Designing a minibinder against a PerC family transcriptional regulator

The surface this binder covers is mostly helical, bordered by strands and loops, and mixes hydrophobic side chains with polar and charged ones. It belongs to a PerC family transcriptional regulator from Enterobacteriaceae. All structures and binding effects here are model predictions, not experimental findings.

Target sequence: MNIKNKILTFLSDHEYAITAEIAECYPEYRATSVQREALKLHADGILGRFKHEDHGVYAYYLIEKGAPSCAAPVIYISSLVSEDEAATLAEQAEELQQAGKYQRAATLWLKAFDTSSDENARKSFLKKRQQCLASSRYLRATQKGSEEWFLAGRFAGGAL

Starting binder, 64 residues: STIDELYDMASDYFDRIEELARSGGISGKEFLKYWNMHEDFMELLLALDADDDDDDDDRRFRRR

The binder meets this surface with two helices. Each round mutates the binder and compares the result with the reference, meaning the best design so far.

1. How would Ala21Lys and Met42Leu change the interaction with the target? They are predicted to strengthen it greatly. In the first helix, Ala21 has no lasting contact, whereas Lys21 forms a salt bridge with the target's Glu24. In the second, Met42 only grazes the target's Gln35 and Leu39, while Leu42 nestles against its Thr32 and Gln35. Either the charge pairing or the snugger fit could explain the gain. Both mutations enter the reference.

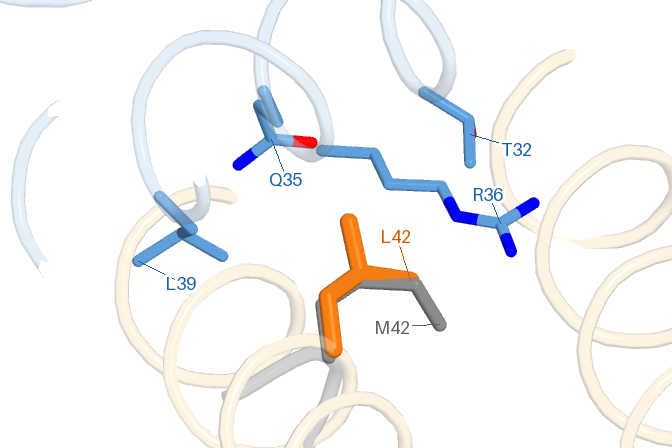
Met42Leu beside the target's Thr32, Gln35, Arg36 and Leu39, with the old side chain gray, the new one orange and target residues blue. Throughout, dashed lines are the polar contacts of just the one model drawn; the text follows the consensus of the predictions, so the two can differ.

2. Are Ser11Gly and Lys29Arg likely to strengthen binding? No, they are probably neutral. Gly11, in the first helix, keeps a backbone hydrogen bond to the target's Arg30 but gives up serine's contact with its Thr32. Arg29, in the second, keeps a backbone bond to the target's Asp84 and adds contact with its His55 and Val81. These small changes may offset each other, and the reference stays.

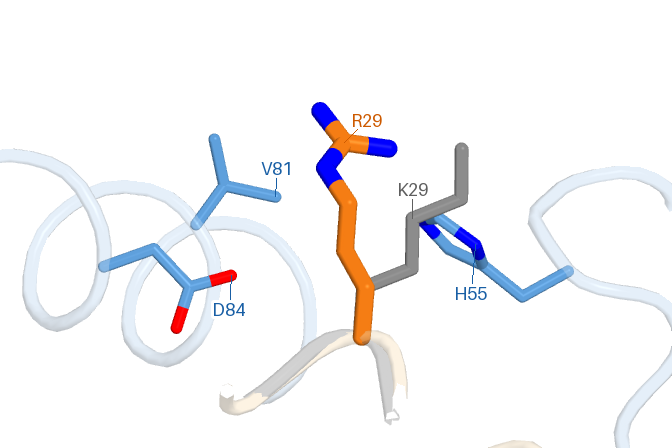
Lys29Arg with the target's His55, Val81 and Asp84.

3. In the computational model, do Phe14Gly and Asn36Gln tighten or loosen the complex? They tighten it. Gly14, in the first helix, loses phenylalanine's contact with the target's Ala31. In the second, Gln36 still lies against the target's Val57, but its longer amide side chain bonds to the backbone of Tyr58 instead of Gly56. The binder's Phe31 and Glu39 also gain contact with the target's Ala20 and Thr19, respectively. Extra reach or reduced bulk may improve the seating, and both mutations are carried forward.

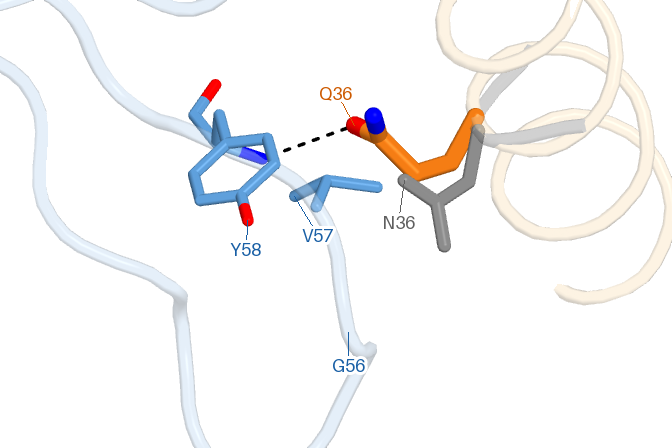
Asn36Gln with the target's Gly56, Val57 and Tyr58.

4. How would you describe the impact of Lys29Arg and Leu46Met on binding? Negligible, most likely. Arg29 adds a salt bridge to the target's Asp84. Met46, further along the second helix, keeps leucine's contacts with the target's Leu39 and Lys40 and also reaches its Arg36. Both swaps preserve the side chain's character, and the added contacts bring no evident benefit, so neither is kept.

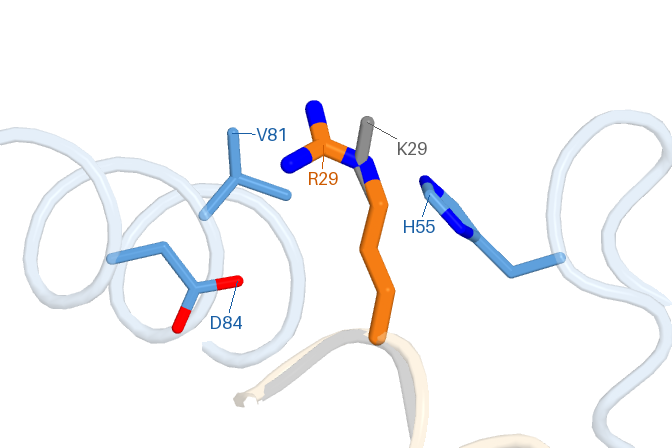
Lys29Arg near the target's His55, Val81 and Asp84.

5. Is the variant with Gln36Leu and Leu46Tyr an improvement over the reference? No, it is predicted to be a step backward. Leu36 rests against the target's Gly56 and Val57 but has no amide to bond with the Tyr58 backbone. The bulkier Tyr46 trades the target's Leu39 for Ala43. The binder's Glu39 also loses its hydrogen bond to the target's Gln35, so polar and hydrophobic losses may both contribute.

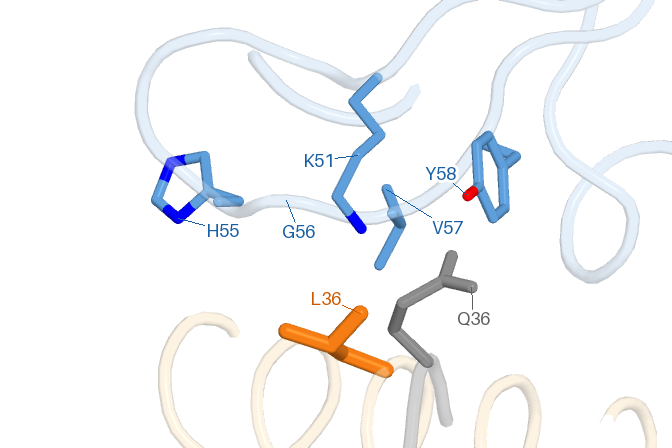
Gln36Leu with the target's Lys51, His55, Gly56, Val57 and Tyr58.

6. How do Ser27Pro and Gln36Leu look for binding? Very poor; predicted binding deteriorates sharply. The model cannot place this variant reliably, leaving no new contacts to read. Leu36 again cannot make glutamine's hydrogen bond. Ser27 only brushes the target's Asp84, but it sits in the loop between the binder's helices, where a rigid proline could distort the turn.

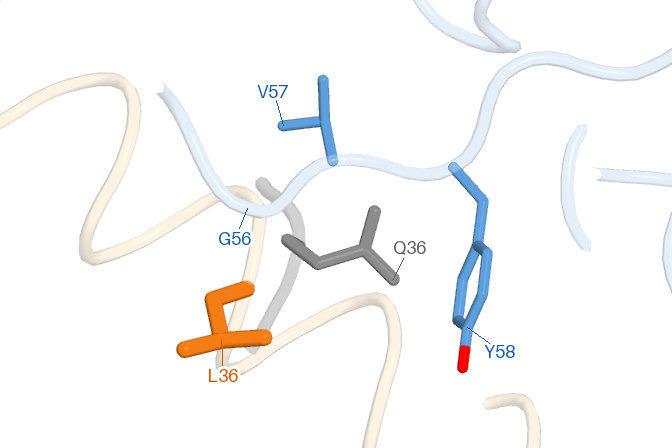
Gln36Leu overlaid on the earlier pose, with the target's Gly56, Val57 and Tyr58.

7. How would Tyr7Glu and Ala10Arg change the interaction? They are expected to weaken it. In the first helix, Tyr7 leans on the target's Arg36 and Ala10 skims its Thr32, but neither charged replacement finds a lasting partner, even though glutamate could in principle pair with arginine. The binder moves, and its Asp12 and Asp15 lose their salt bridges to the target's Arg30. New contacts with the target's Arg129 and Arg137 apparently fail to compensate.

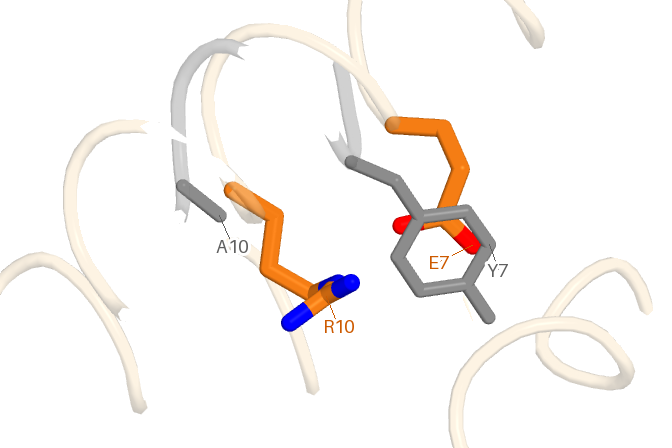
Tyr7Glu and Ala10Arg, with the old binder overlaid on the new pose and no target residue close enough to draw.

8. Are Trp35Gln and Leu42Glu likely to strengthen binding? No, they probably weaken it severely, and no dependable binding arrangement emerges. In the reference, Trp35 of the second helix spreads across the target's Thr19, Ala20, Ala31 and Gln35 and hydrogen-bonds to Thr19. Leu42 covers the target's Thr32, Gln35 and Arg36. Making both positions polar plausibly strips the interface of its hydrophobic center.

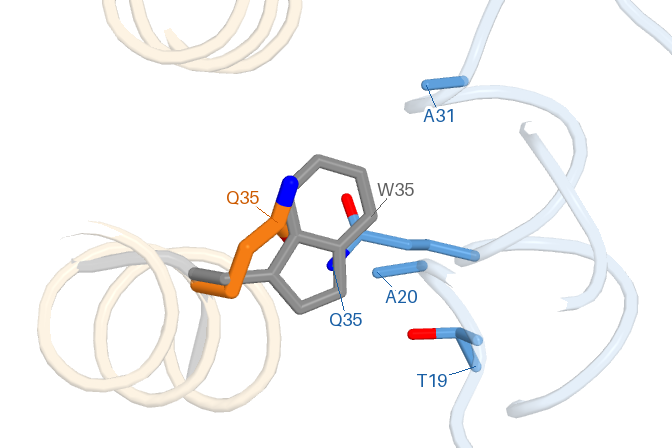
Trp35Gln overlaid on the earlier pose, with the target's Thr19, Ala20, Ala31 and Gln35.

9. In the model, do Ala10Gly and Glu43Arg tighten or loosen the complex? They loosen it. Glu43, in the second helix, lies against the target's Leu39 and forms a salt bridge with its Arg49, whereas Arg43 brings a positive charge close to that same arginine. Repulsion is a likely cause, although Gly10 also loses a faint contact with the target's Thr32 and may make the first helix less stable.

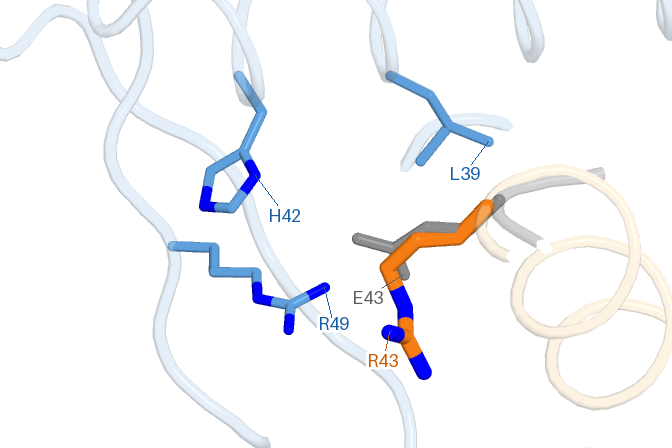
Glu43Arg with the target's Leu39, His42 and Arg49.

10. What is the impact of Ser27Val and Leu46Met on binding? Strongly negative, most likely. Met46 makes the same contacts as in round 4, where it appeared harmless, so suspicion falls on Val27, which has no lasting target contact. Its branched side chain may strain the loop. The binder settles differently, and its first helix loses contacts with the target's Arg30, Ala31 and Arg36.

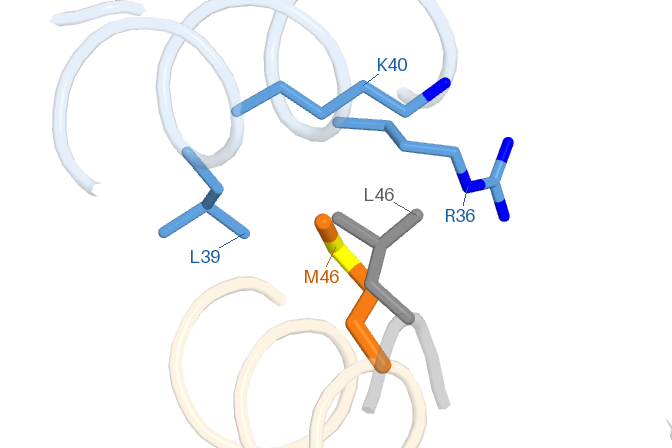
Leu46Met with the target's Arg36, Leu39 and Lys40.

11. Does the variant with Asp4Ala and Trp35Ser improve on the reference? No, it is a large predicted step backward, with no trustworthy placement on the target. Asp4, early in the first helix, has no stable target contact to lose. The likelier cause is Ser35, which is far too small to cover the patch around the target's Ala20 and Ala31 as tryptophan does.

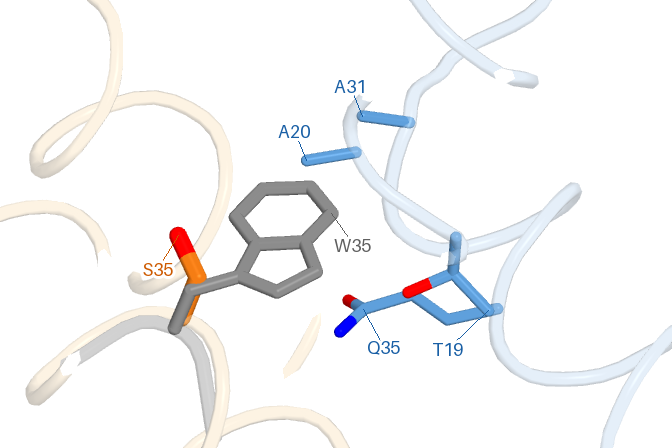
Trp35Ser overlaid on the earlier pose, with the target's Thr19, Ala20, Ala31 and Gln35.

12. How do Asp15Asn and Gln36Phe look for binding? Very poor in the model, which cannot settle on a complex. Asn15 lacks the charge that lets aspartate in the first helix pair with the target's Arg30. Phe36 is bulky and, like leucine, has no side-chain group to bond with the backbone of the target's Tyr58. Either loss could be responsible.

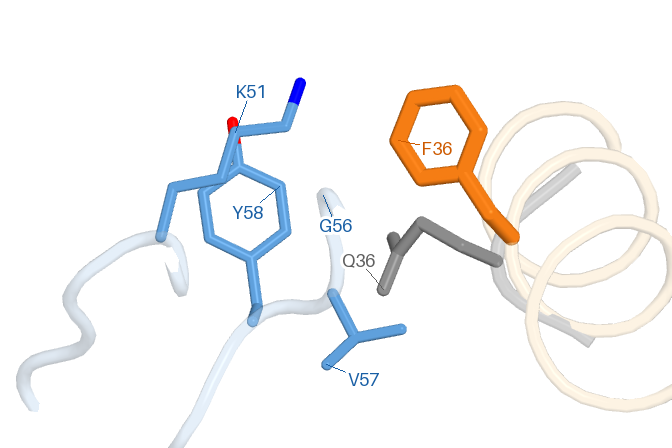
Gln36Phe overlaid on the earlier pose, with the target's Lys51, Gly56, Val57 and Tyr58.

13. How would Gly28Asn and Phe31Val change the interaction? They would weaken it greatly, the model predicts. At the start of the second helix, Gly28 makes a backbone hydrogen bond to the target's Asp84, and Phe31 fits against its Ala20 and Leu80. Neither replacement stays in contact, and the binder changes position. Asparagine may crowd a close approach, while valine is probably too short to span the ring's hydrophobic site.

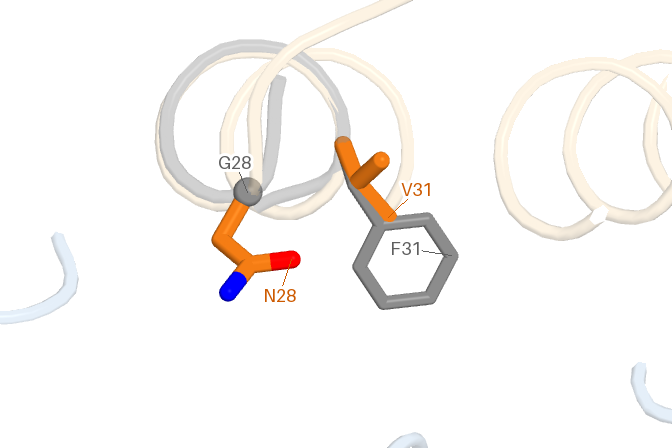
Gly28Asn and Phe31Val, with the old binder overlaid on the new pose and no target residue near enough to show.

14. Are Tyr7Met and Glu39Asp likely to strengthen binding? No, they probably weaken it. Glu39, midway along the second helix, hydrogen-bonds to the target's Thr19, Gln35 and Tyr60. Asp39 has the same charge but is one carbon shorter and keeps only the Tyr60 bond, suggesting that reach matters here. Met7 also makes much lighter contact with the target's Arg36 than tyrosine does.

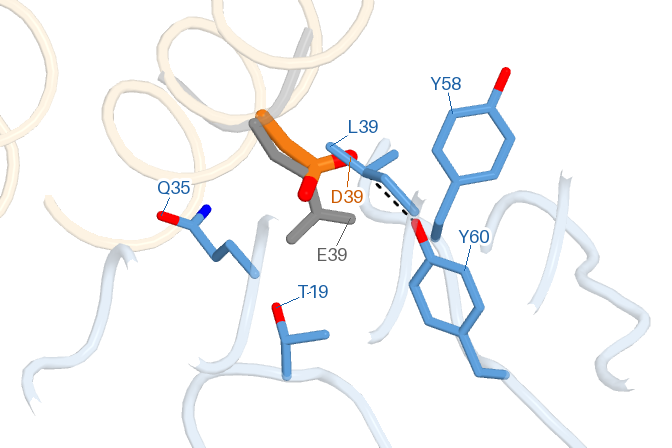
Glu39Asp with the target's Thr19, Gln35, Leu39, Tyr58 and Tyr60.

15. Do Ser27Tyr and Glu39Asp tighten or loosen the modelled complex? They loosen it considerably. Tyr27 hydrogen-bonds to the target's Glu21 and touches its His55, but the binder is displaced and its first helix loses contacts with the target's Arg30, Ala31 and Arg36. Asp39 now retains none of glutamate's hydrogen bonds. The new loop contacts seem to come at the expense of the wider fit.

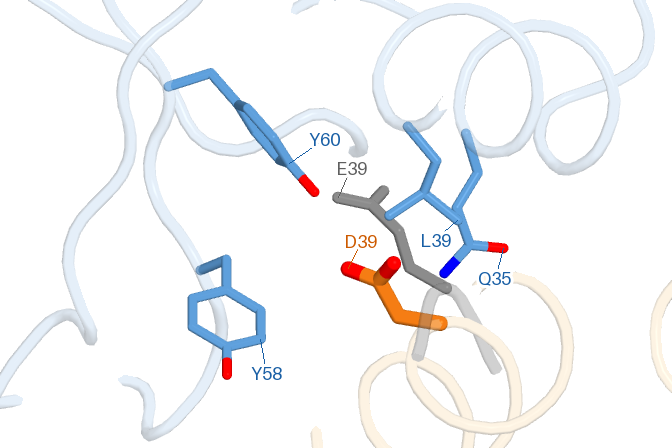
Glu39Asp with the target's Gln35, Leu39, Tyr58 and Tyr60, the old binder overlaid on the new pose.

16. How would you describe the impact of Asp40Glu and Leu42Gln on binding? Negative, most likely. Position 40 stays peripheral, grazing the target's Lys51 instead of Tyr58. Gln42 gains a hydrogen bond to the target's Thr32 but loses leucine's contact with Arg36, and the binder's Gln36 no longer bonds to the target's Tyr58 backbone. The new bond appears to be a poor substitute for hydrophobic packing.

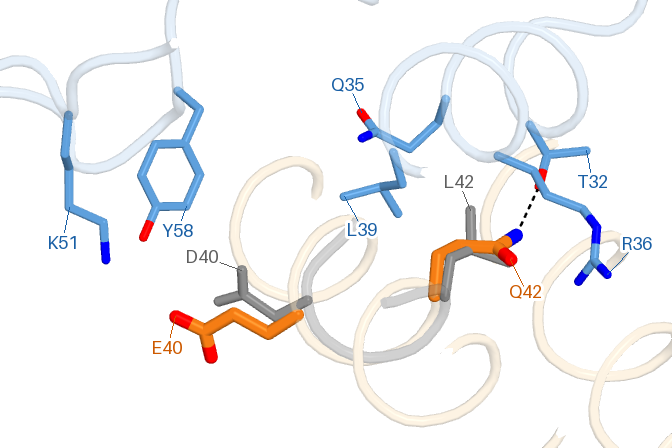
Leu42Gln and Asp40Glu with the target's Thr32, Gln35, Arg36, Leu39, Lys51 and Tyr58.

17. Is the variant with Gly28Val and Glu43Ser an improvement over the reference? No, it is predicted to be far worse. Val28 loses the backbone bond to the target's Asp84, as asparagine did, which suggests little room for a side chain. Ser43 still touches the target's Leu39 but cannot form the salt bridge with its Arg49. The binder shifts, pulling its Leu32 away from the target's Ile77 and Leu80.

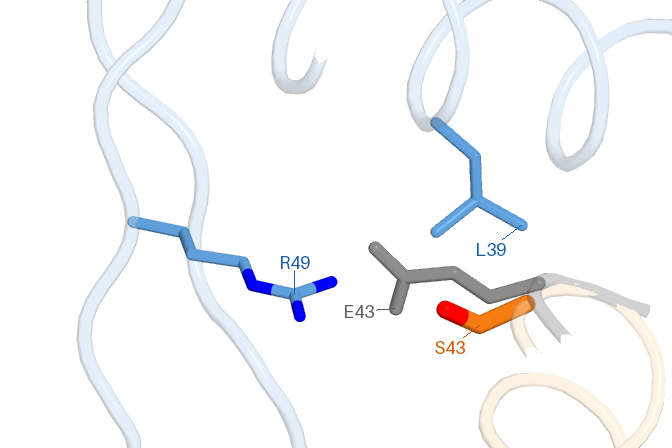
Glu43Ser with the target's Leu39 and Arg49, the old binder overlaid on the new pose.

18. How do Tyr7Leu and His38Gln look for binding? Unremarkable, with predicted binding about unchanged. Leu7 only skims the target's Arg36. Gln38, in the second helix, keeps histidine's hydrogen bond to the target's Gln35 but not the one to Thr32. Those two lost interactions appear dispensable here, which also points to Glu39Asp as the likelier problem in round 14. The reference stays.

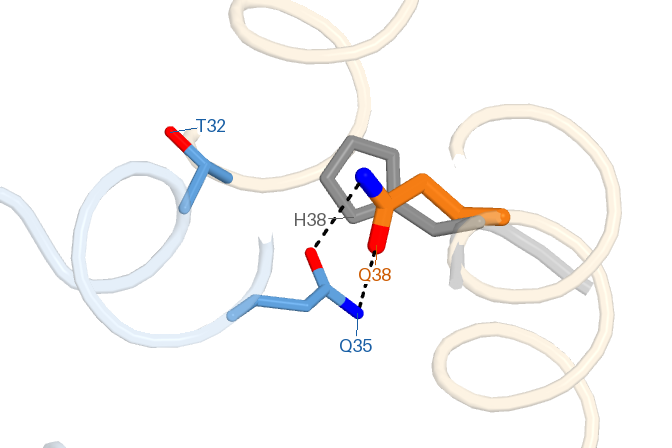
His38Gln with the target's Thr32 and Gln35.

19. How would Ser11Asn and Leu42Lys change the interaction? They are expected to weaken it drastically, and the model finds no reliable docking. In the reference, both Ser11 and Leu42 rest against the target's Thr32. Asparagine may crowd that spot, while lysine puts a positive charge into a hydrophobic contact beside the target's Arg36. Since the variants with glutamate and glutamine at position 42 also fare worse, polarity is a plausible common cause.

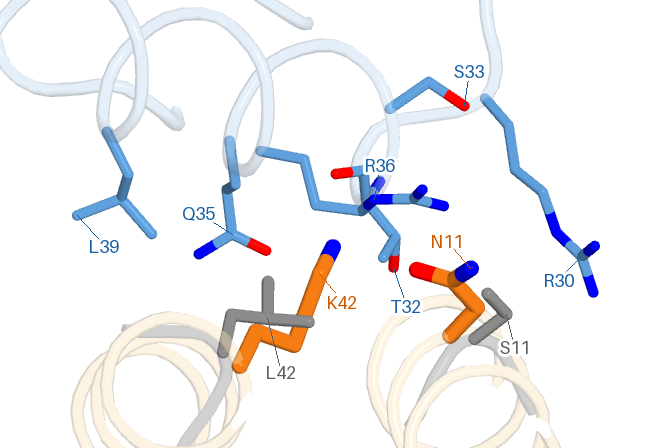
Leu42Lys and Ser11Asn overlaid on the earlier pose, with the target's Arg30, Thr32, Ser33, Gln35, Arg36 and Leu39.

The best design overall comes from round 3 and carries Phe14Gly, Ala21Lys, Asn36Gln and Met42Leu. It is predicted to bind far better than the starting design, with a confidently modelled interface.

Final binder: STIDELYDMASDYGDRIEELKRSGGISGKEFLKYWQMHEDFLELLLALDADDDDDDDDRRFRRR

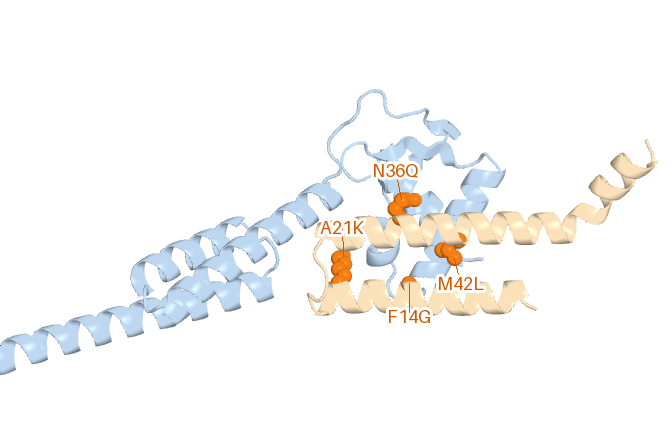
The whole final complex, with the target pale blue, the binder pale orange and side chains that differ from the start as orange spheres.

Because the mutations come in pairs, preferences at single positions remain inferences. The predictions favor a hydrophobic center on the binder's second helix: Trp35 over the target's Thr19, Ala20, Ala31 and Gln35, Leu42 against its Thr32 and Arg36, and Phe31 and Leu32 beside its Leu80. Leucine or methionine suits binder position 46.

Around that center, they favor polar side chains with enough reach: Gln36 for the backbone of the target's Tyr58, and Glu39 for its Thr19, Gln35 and Tyr60. Charges are best complemented, with the binder's Asp12 and Asp15 facing the target's Arg30, Glu43 facing its Arg49, and Lys21 facing its Glu24.

In the binder, the predictions argue against shrinking Trp35 or Phe31, shortening Glu39, making position 42 polar or position 36 hydrophobic, and removing or reversing the charge at 43. They also favor leaving Ser27 and Gly28 small, where the turn brings the binder close to the target's Asp84.